The target is a bacterial DUF2442 domain-containing protein. Its site combines loops, a short stretch of strand and parts of helices, and presents many acidic side chains alongside several aromatic ones.

Target sequence: MKFHKVKDVSALSNLRLNIQFTNGTTKIYDVAPLMQRFSVFKILGDEALFRDVKVEQGGYGIVWNDDLDLSCDEL

Starting nanobody (VHH): EVQLQASGGGLVQAGGSLRLSCAASRSISSMNRLGWYRQAPGKQRELVASIVRSGDLNYPDSVKGRFAISRDNAENTVYLQMNSLKPEDTAVYYCNTSVSFEGRFWGQGTQVTVSS

Residues are numbered sequentially along each chain, not by an antibody scheme. All structures and effects on binding described here are a prediction model's estimates, presumably sensible but not measured.

In the starting design, CDR1 residue R33 forms a salt bridge with target D69, and N32 hydrogen-bonds to target S71. In CDR2, V52, D56 and N58 gather around target Y60. In CDR3, F101 rests among target L34, F38, F41 and L70, while R104 pairs its backbone with that of target D67. Each candidate makes swaps in the incumbent, the best binder so far.

## Candidate 1

V52F/D56E/N58E/E102S sharply decreases predicted affinity. The three CDR2 swaps replace residues that lie against target Y60, whereas binder E102 only grazes target V40. No reliable pose emerges, so crowding by the new ring and repulsion from the acidic site are only possible explanations.

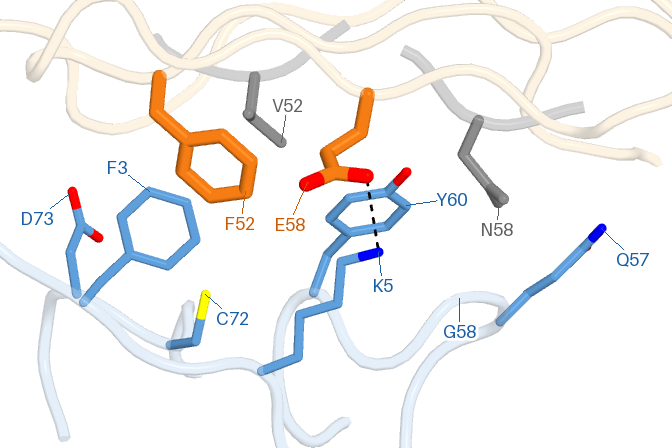
V52F and N58E are shown near target Q57, G58 and Y60, with old side chains gray, new ones orange and target residues blue. The close-ups each come from a single predicted structure, whose polar contacts are dashed; some don't hold up in repeat predictions, and the text doesn't count them.

## Candidate 2

S50T/S54T/D56S/G103T gives a much poorer predicted binder, which cannot be placed with confidence. Of the replaced residues, only D56 has a substantial contact, with target Y60. The others barely reach the target, so the contacts do little to explain a loss this large.

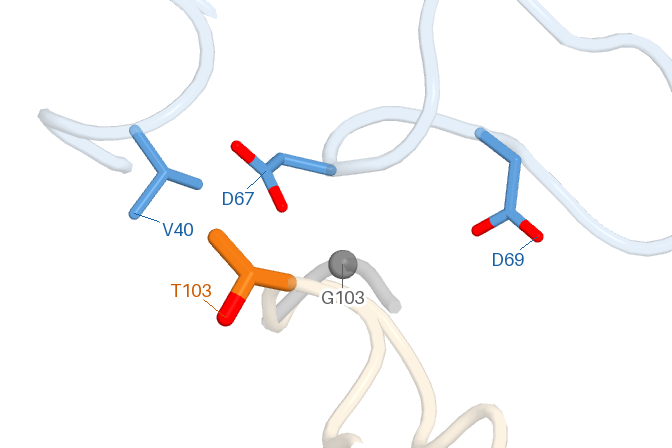
G103T is shown with target V40, D67 and D69.

## Candidate 3

The predicted effect of R33K/V52L/D56E/E102Q is strongly negative. Besides pairing with target D69, binder R33 hydrogen-bonds to target S71 and the Y60 backbone. Lysine keeps the charge but may not reproduce this network. The new pose is uncertain, however, and the CDR2 swaps beside target Y60 could also be responsible.

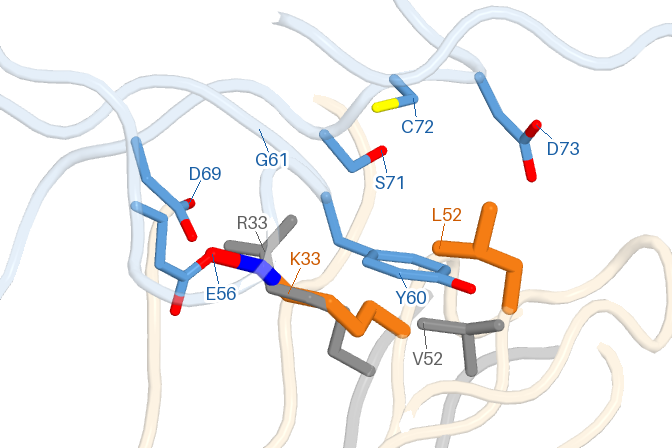
R33K and V52L appear beside target E56, Y60, D69 and S71.

## Candidate 4

R33A/S54G/N58F/E102Q is computed to be unfavorable. Alanine gives up the whole R33 network, and binder F58 lies on target Q57 and G58 instead of Y60. Binder R104 gains salt bridges to target E56 and D69, perhaps compensating in part, while framework R45 loses its bridge to target D66.

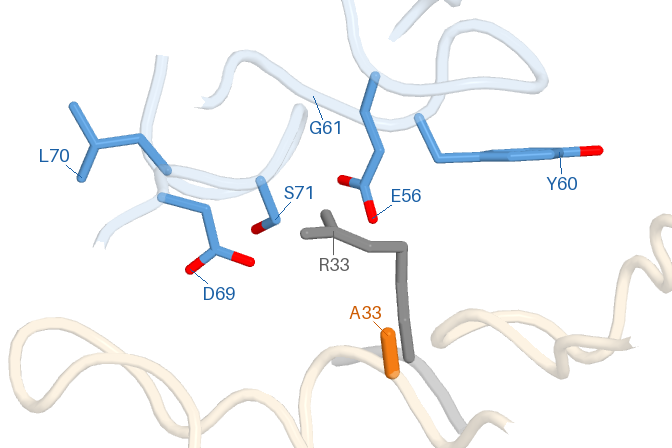
R33A is shown among target E56, Y60, D69 and S71.

## Candidate 5

With N32E/S50Y/N58Y/F101H, predicted affinity increases greatly, and this candidate replaces the starting design as the incumbent. Where binder S50 scarcely reached target Y60, Y50 lies against E56, Q57 and Y60 and hydrogen-bonds to the Q57 backbone. Binder Y58 covers Q57 and G58 of the same target loop. Elsewhere, binder D56 gains a hydrogen bond to target Y60 and R104 gains salt bridges to target E56 and D69, while R33 lets go of target Y60 and S71.

The other swaps look less helpful. Binder H101 retains only target F38 from the phenylalanine's contacts, and E32 keeps the bond to target S71 but brings negative charge close to D73 and E74. The tyrosines, whose broad rings suit an exposed loop, plausibly drive the gain, although no swap is isolated.

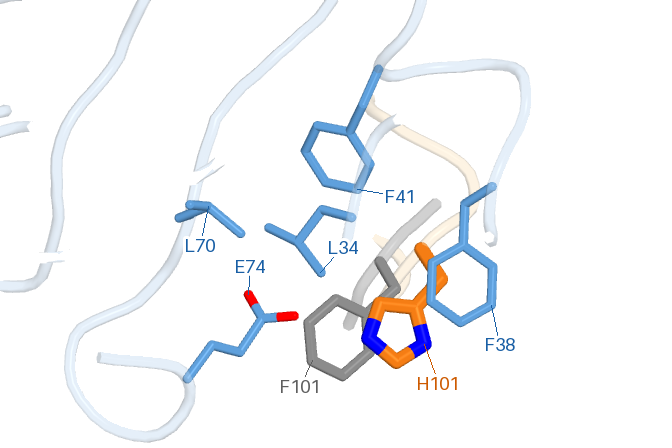
F101H is shown with target L34, F38, F41, L70 and E74.

## Candidate 6

D56A/S100R is a better predicted binder and becomes the incumbent. Binder A56 still touches target Y60 but cannot hydrogen-bond to it through its side chain. Binder R100 lies against target E74, replacing the serine's hydrogen bond. No salt bridge appears there, but added positive charge near an acidic helix may outweigh the lost bonds.

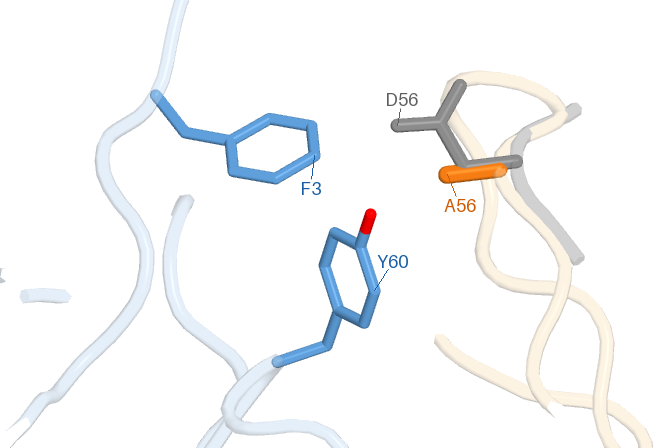
D56A appears beside target F3 and Y60.

## Candidate 7

R33H/S98T is computed to be strongly unfavorable. In the incumbent, R33 forms a salt bridge with target E56, which the shorter, mostly neutral histidine reduces to a hydrogen bond. Binder T98 keeps the serine's bond to target D69 and adds packing. The lost charge pair seems the likelier cause, though a cost from the branched threonine cannot be excluded.

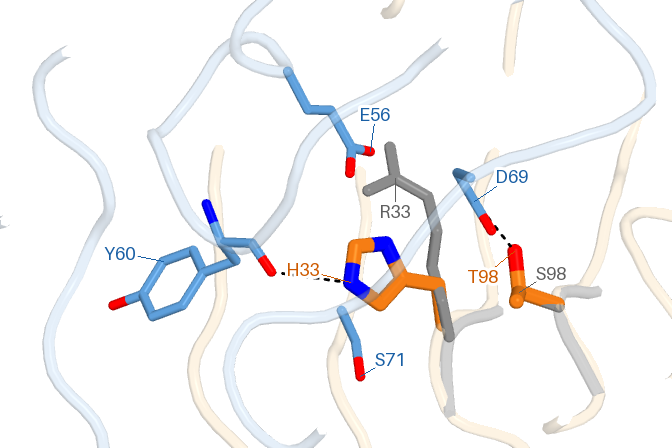
R33H and S98T are shown with target E56, Y60, D69 and S71.

## Candidate 8

R33G/S54Y/R100Y/R104I decreases predicted affinity steeply and leaves no dependable pose. The swaps remove three arginines that face target E56, D69 and E74, and put a bulky ring where binder S54 meets target F3. Stripping so much positive charge from an interface with an acidic partner is a plausible cause.

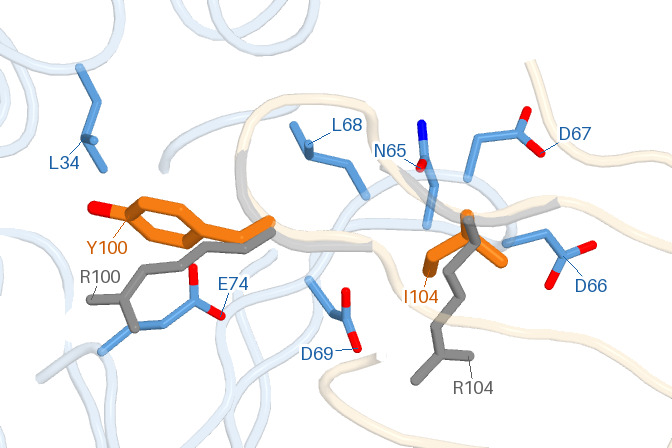
R104I and R100Y, laid onto the earlier design's pose, are shown with target D66, D67, D69 and E74.

## Candidate 9

R100S/R104V leaves predicted affinity essentially unchanged, and the incumbent stays. Binder S100 recovers its hydrogen bond to target E74. Binder V104 loses the salt bridges to target E56 and D69 but preserves the backbone pairing and packing with D67. This suggests that the charge at position 104 is dispensable, unless the two swaps offset each other.

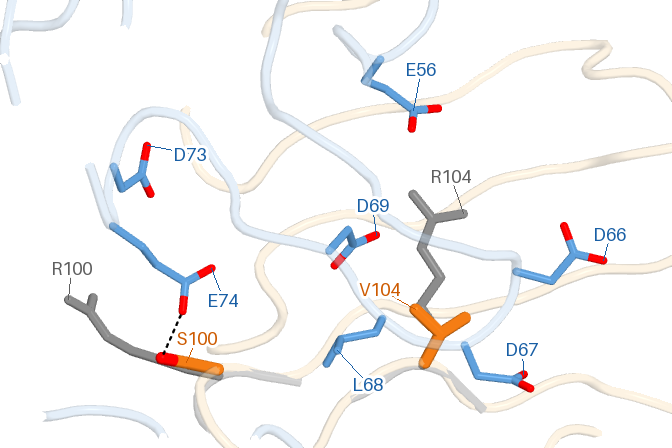
R104V and R100S appear with target E56, D67, D69 and E74.

## Candidate 10

The predicted effect of E32N/S54D is negative. Binder N32 removes a close approach of like charges and hydrogen-bonds to target S71 and E74, while D54 touches target F3 as the serine did. These contacts do not explain the decline, and neither swap can be singled out.

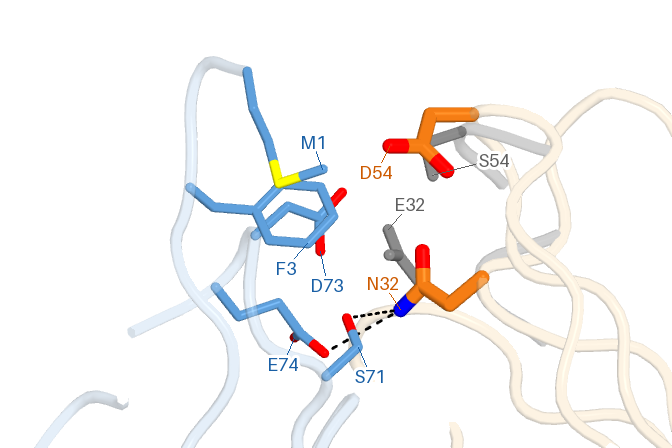
E32N and S54D are shown near target F3, S71, D73 and E74.

## Candidate 11

R53D/L57V/Y58S/S98D is a far poorer predicted binder, with no trustworthy pose. Aspartates replace R53, which pairs with target D73, and S98, which hydrogen-bonds to target D69, probably turning attraction into repulsion. Serine at binder position 58 also lacks the ring that covers target Q57 and G58.

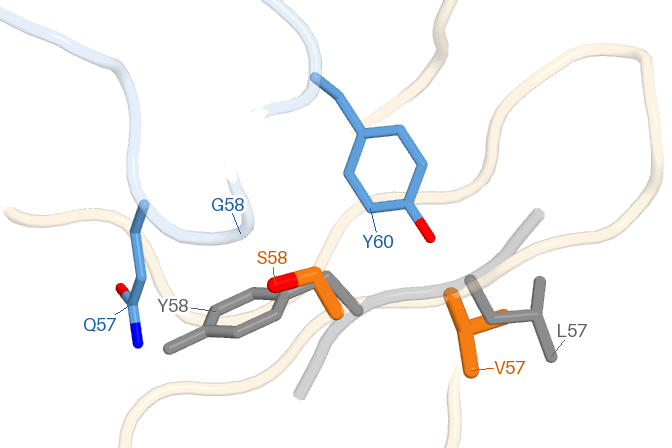
Y58S and L57V are shown beside target Q57, G58 and Y60.

## Candidate 12

E32Q/R100I/G103N/R104M brings a large decrease in predicted affinity. The arginines facing target E74, E56 and D69 become hydrophobic, and binder G103, which only brushes the target, gains a side chain. Lost charge or an altered CDR3 shape could be responsible, but the pose is too uncertain to tell.

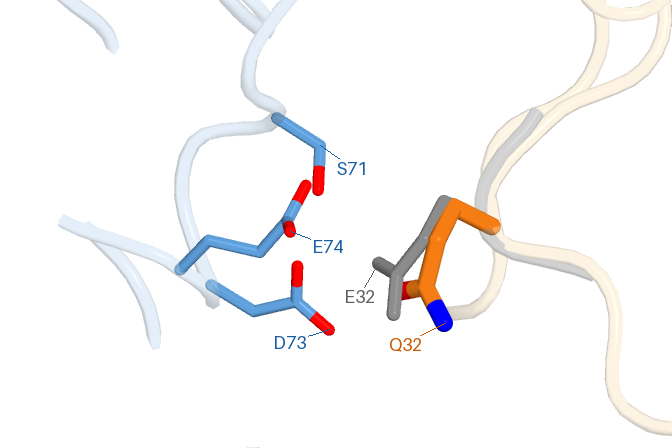
E32Q, laid onto the earlier design's pose, is shown with target S71, D73 and E74.

## Candidate 13

Y50F/S54G/A56I/R104L is computed to be unfavorable. Lacking the hydroxyl, binder F50 loses the bond to the target Q57 backbone and touches only Y60, and binder Y58 also slips off target Q57. Binder I56 picks up the contact with target F3 that G54 gives up, and L104 keeps the backbone pairing with target D67 without the salt bridges. A looser hold on the target's Q57 loop is a reasonable, though unisolated, explanation.

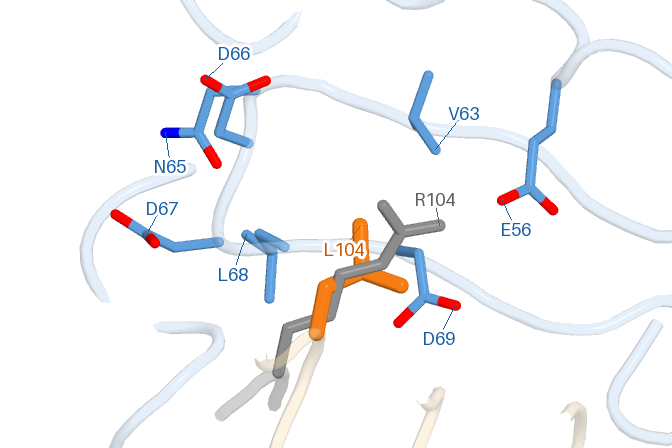
R104L appears among target E56, D66, D67 and D69.

## Candidate 14

With L57Q/G103R, predicted affinity decreases. Binder position 57 loses its faint contact with target Y60, and R103 reaches target V40 and D67 no better than glycine does. Binder E32 also stops packing against target E74. The added charge finds no partner, and the loop may prefer glycine's flexibility.

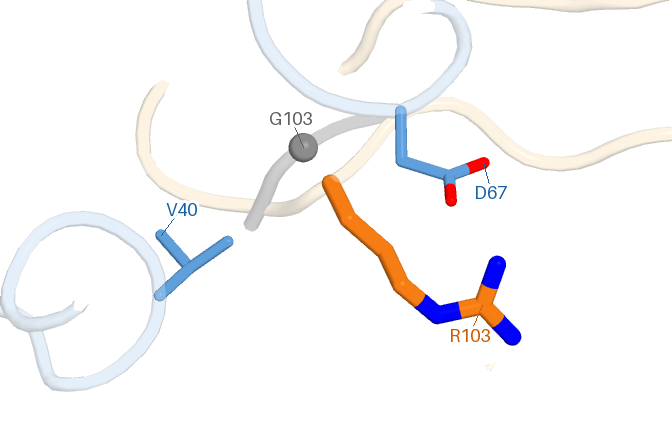
G103R is shown near target V40 and D67.

## Candidate 15

R100H/G103K yields a poorer predicted binder. Binder H100 stays against target E74 and adds a hydrogen bond, while K103 only skims target V40 and D67. The contacts offer no clear reason for the loss, although it again coincides with replacing G103.

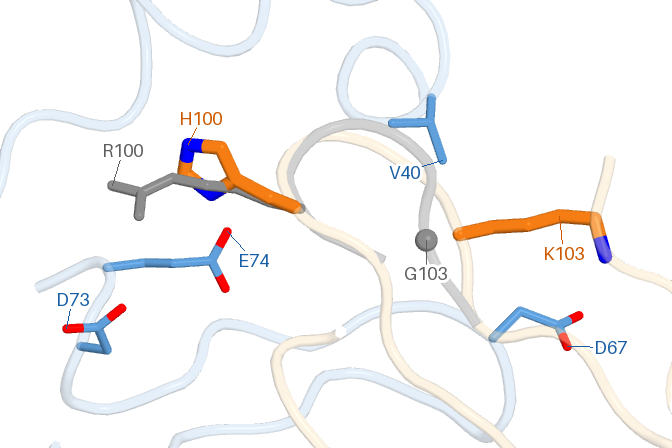
R100H and G103K are shown with target V40, D67, D73 and E74.

## Candidate 16

The predicted effect of A56D/R104V is positive, and both swaps pass into the new incumbent. Binder D56 restores the hydrogen bond to target Y60. Binder V104 holds target D67 through backbone pairing and packing, a strand-like arrangement that suits valine, while the arginine's salt bridges disappear. Because R104V gives no net gain alongside R100S in candidate 9, the benefit probably depends on restoring D56, keeping R100, or both.

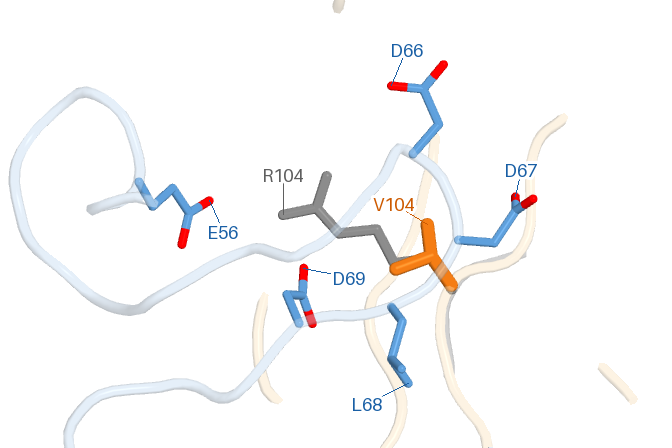
R104V is shown beside target E56, D66, D67 and D69.

## Candidate 17

E32R/Y50T/S98K/V104R is computed to be highly unfavorable, and no convincing pose is found. Threonine cannot match the reach of Y50 across target E56, Q57 and Y60, and lysine may be too long for the place where S98 bonds to target D69. Added positive charge alone is evidently not enough, even at this acidic site.

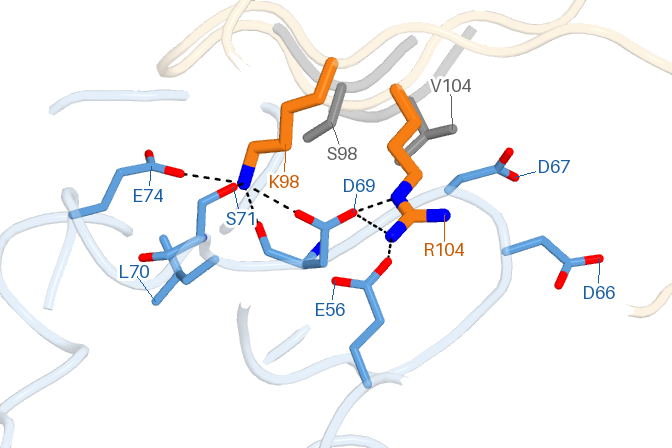
V104R and S98K appear with target E56, D67, D69 and S71.

## Candidate 18

R33N/V52F decreases predicted affinity greatly, leaving the binder's placement unresolved. Asparagine cannot form the salt bridges that R33 makes with target E56 and D69, and phenylalanine may be too large where V52 meets target Y60. Either swap could account for the loss.

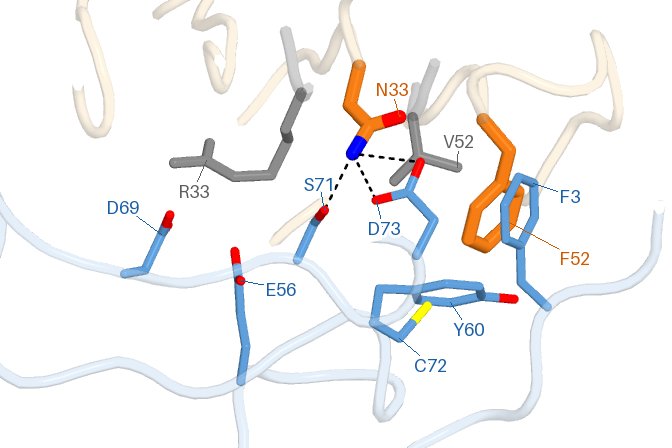
V52F and R33N are shown with target E56, Y60, D69 and S71.

## The resulting design

Candidate 16 is the best design overall and a far better predicted binder than the start. It carries N32E/S50Y/N58Y/S100R/F101H/R104V, with position 56 back at its original aspartate.

Final sequence: EVQLQASGGGLVQAGGSLRLSCAASRSISSMERLGWYRQAPGKQRELVAYIVRSGDLYYPDSVKGRFAISRDNAENTVYLQMNSLKPEDTAVYYCNTSVRHEGVFWGQGTQVTVSS

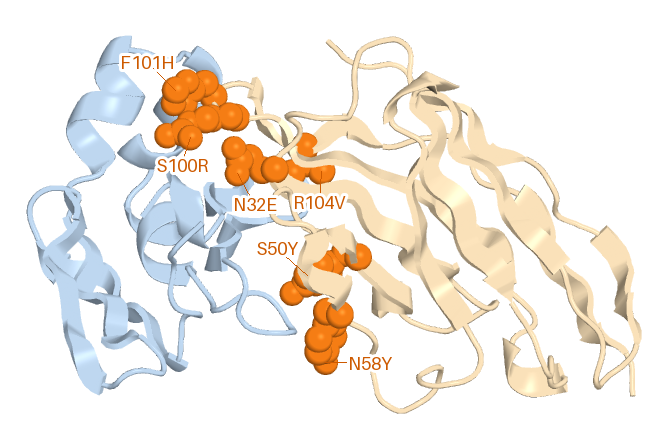
The whole final complex is shown with the target pale blue, the binder pale orange and side chains that differ from the start as orange spheres.

## What the target wants

The predictions favor a binder that covers the target loop from E56 to Y60 with aromatic rings. Tyrosines at binder positions 50 and 58 do this, with Y50 also bonding to the loop backbone, while a compact V52 and a hydrogen-bonding D56 meet target Y60. Against the acidic residues, the predictions favor well-placed arginines, with R33 pairing with target E56 and D69, R45 with target D66, and R100 lying beside target E74. A small polar S98 bonds to target D69. Position 104 pairs its backbone with target D67, for which valine suffices, and E32 and H101 are at least tolerated.

The predictions disfavor designs that replace R33, enlarge V52, lose the tyrosines, give G103 a side chain, or put acids at binder positions 53 and 98. Since the swaps always come in groups, these preferences are inferences. Together they point to keeping the loop covered and placing positive charge where it can reach an acidic partner without crowding it.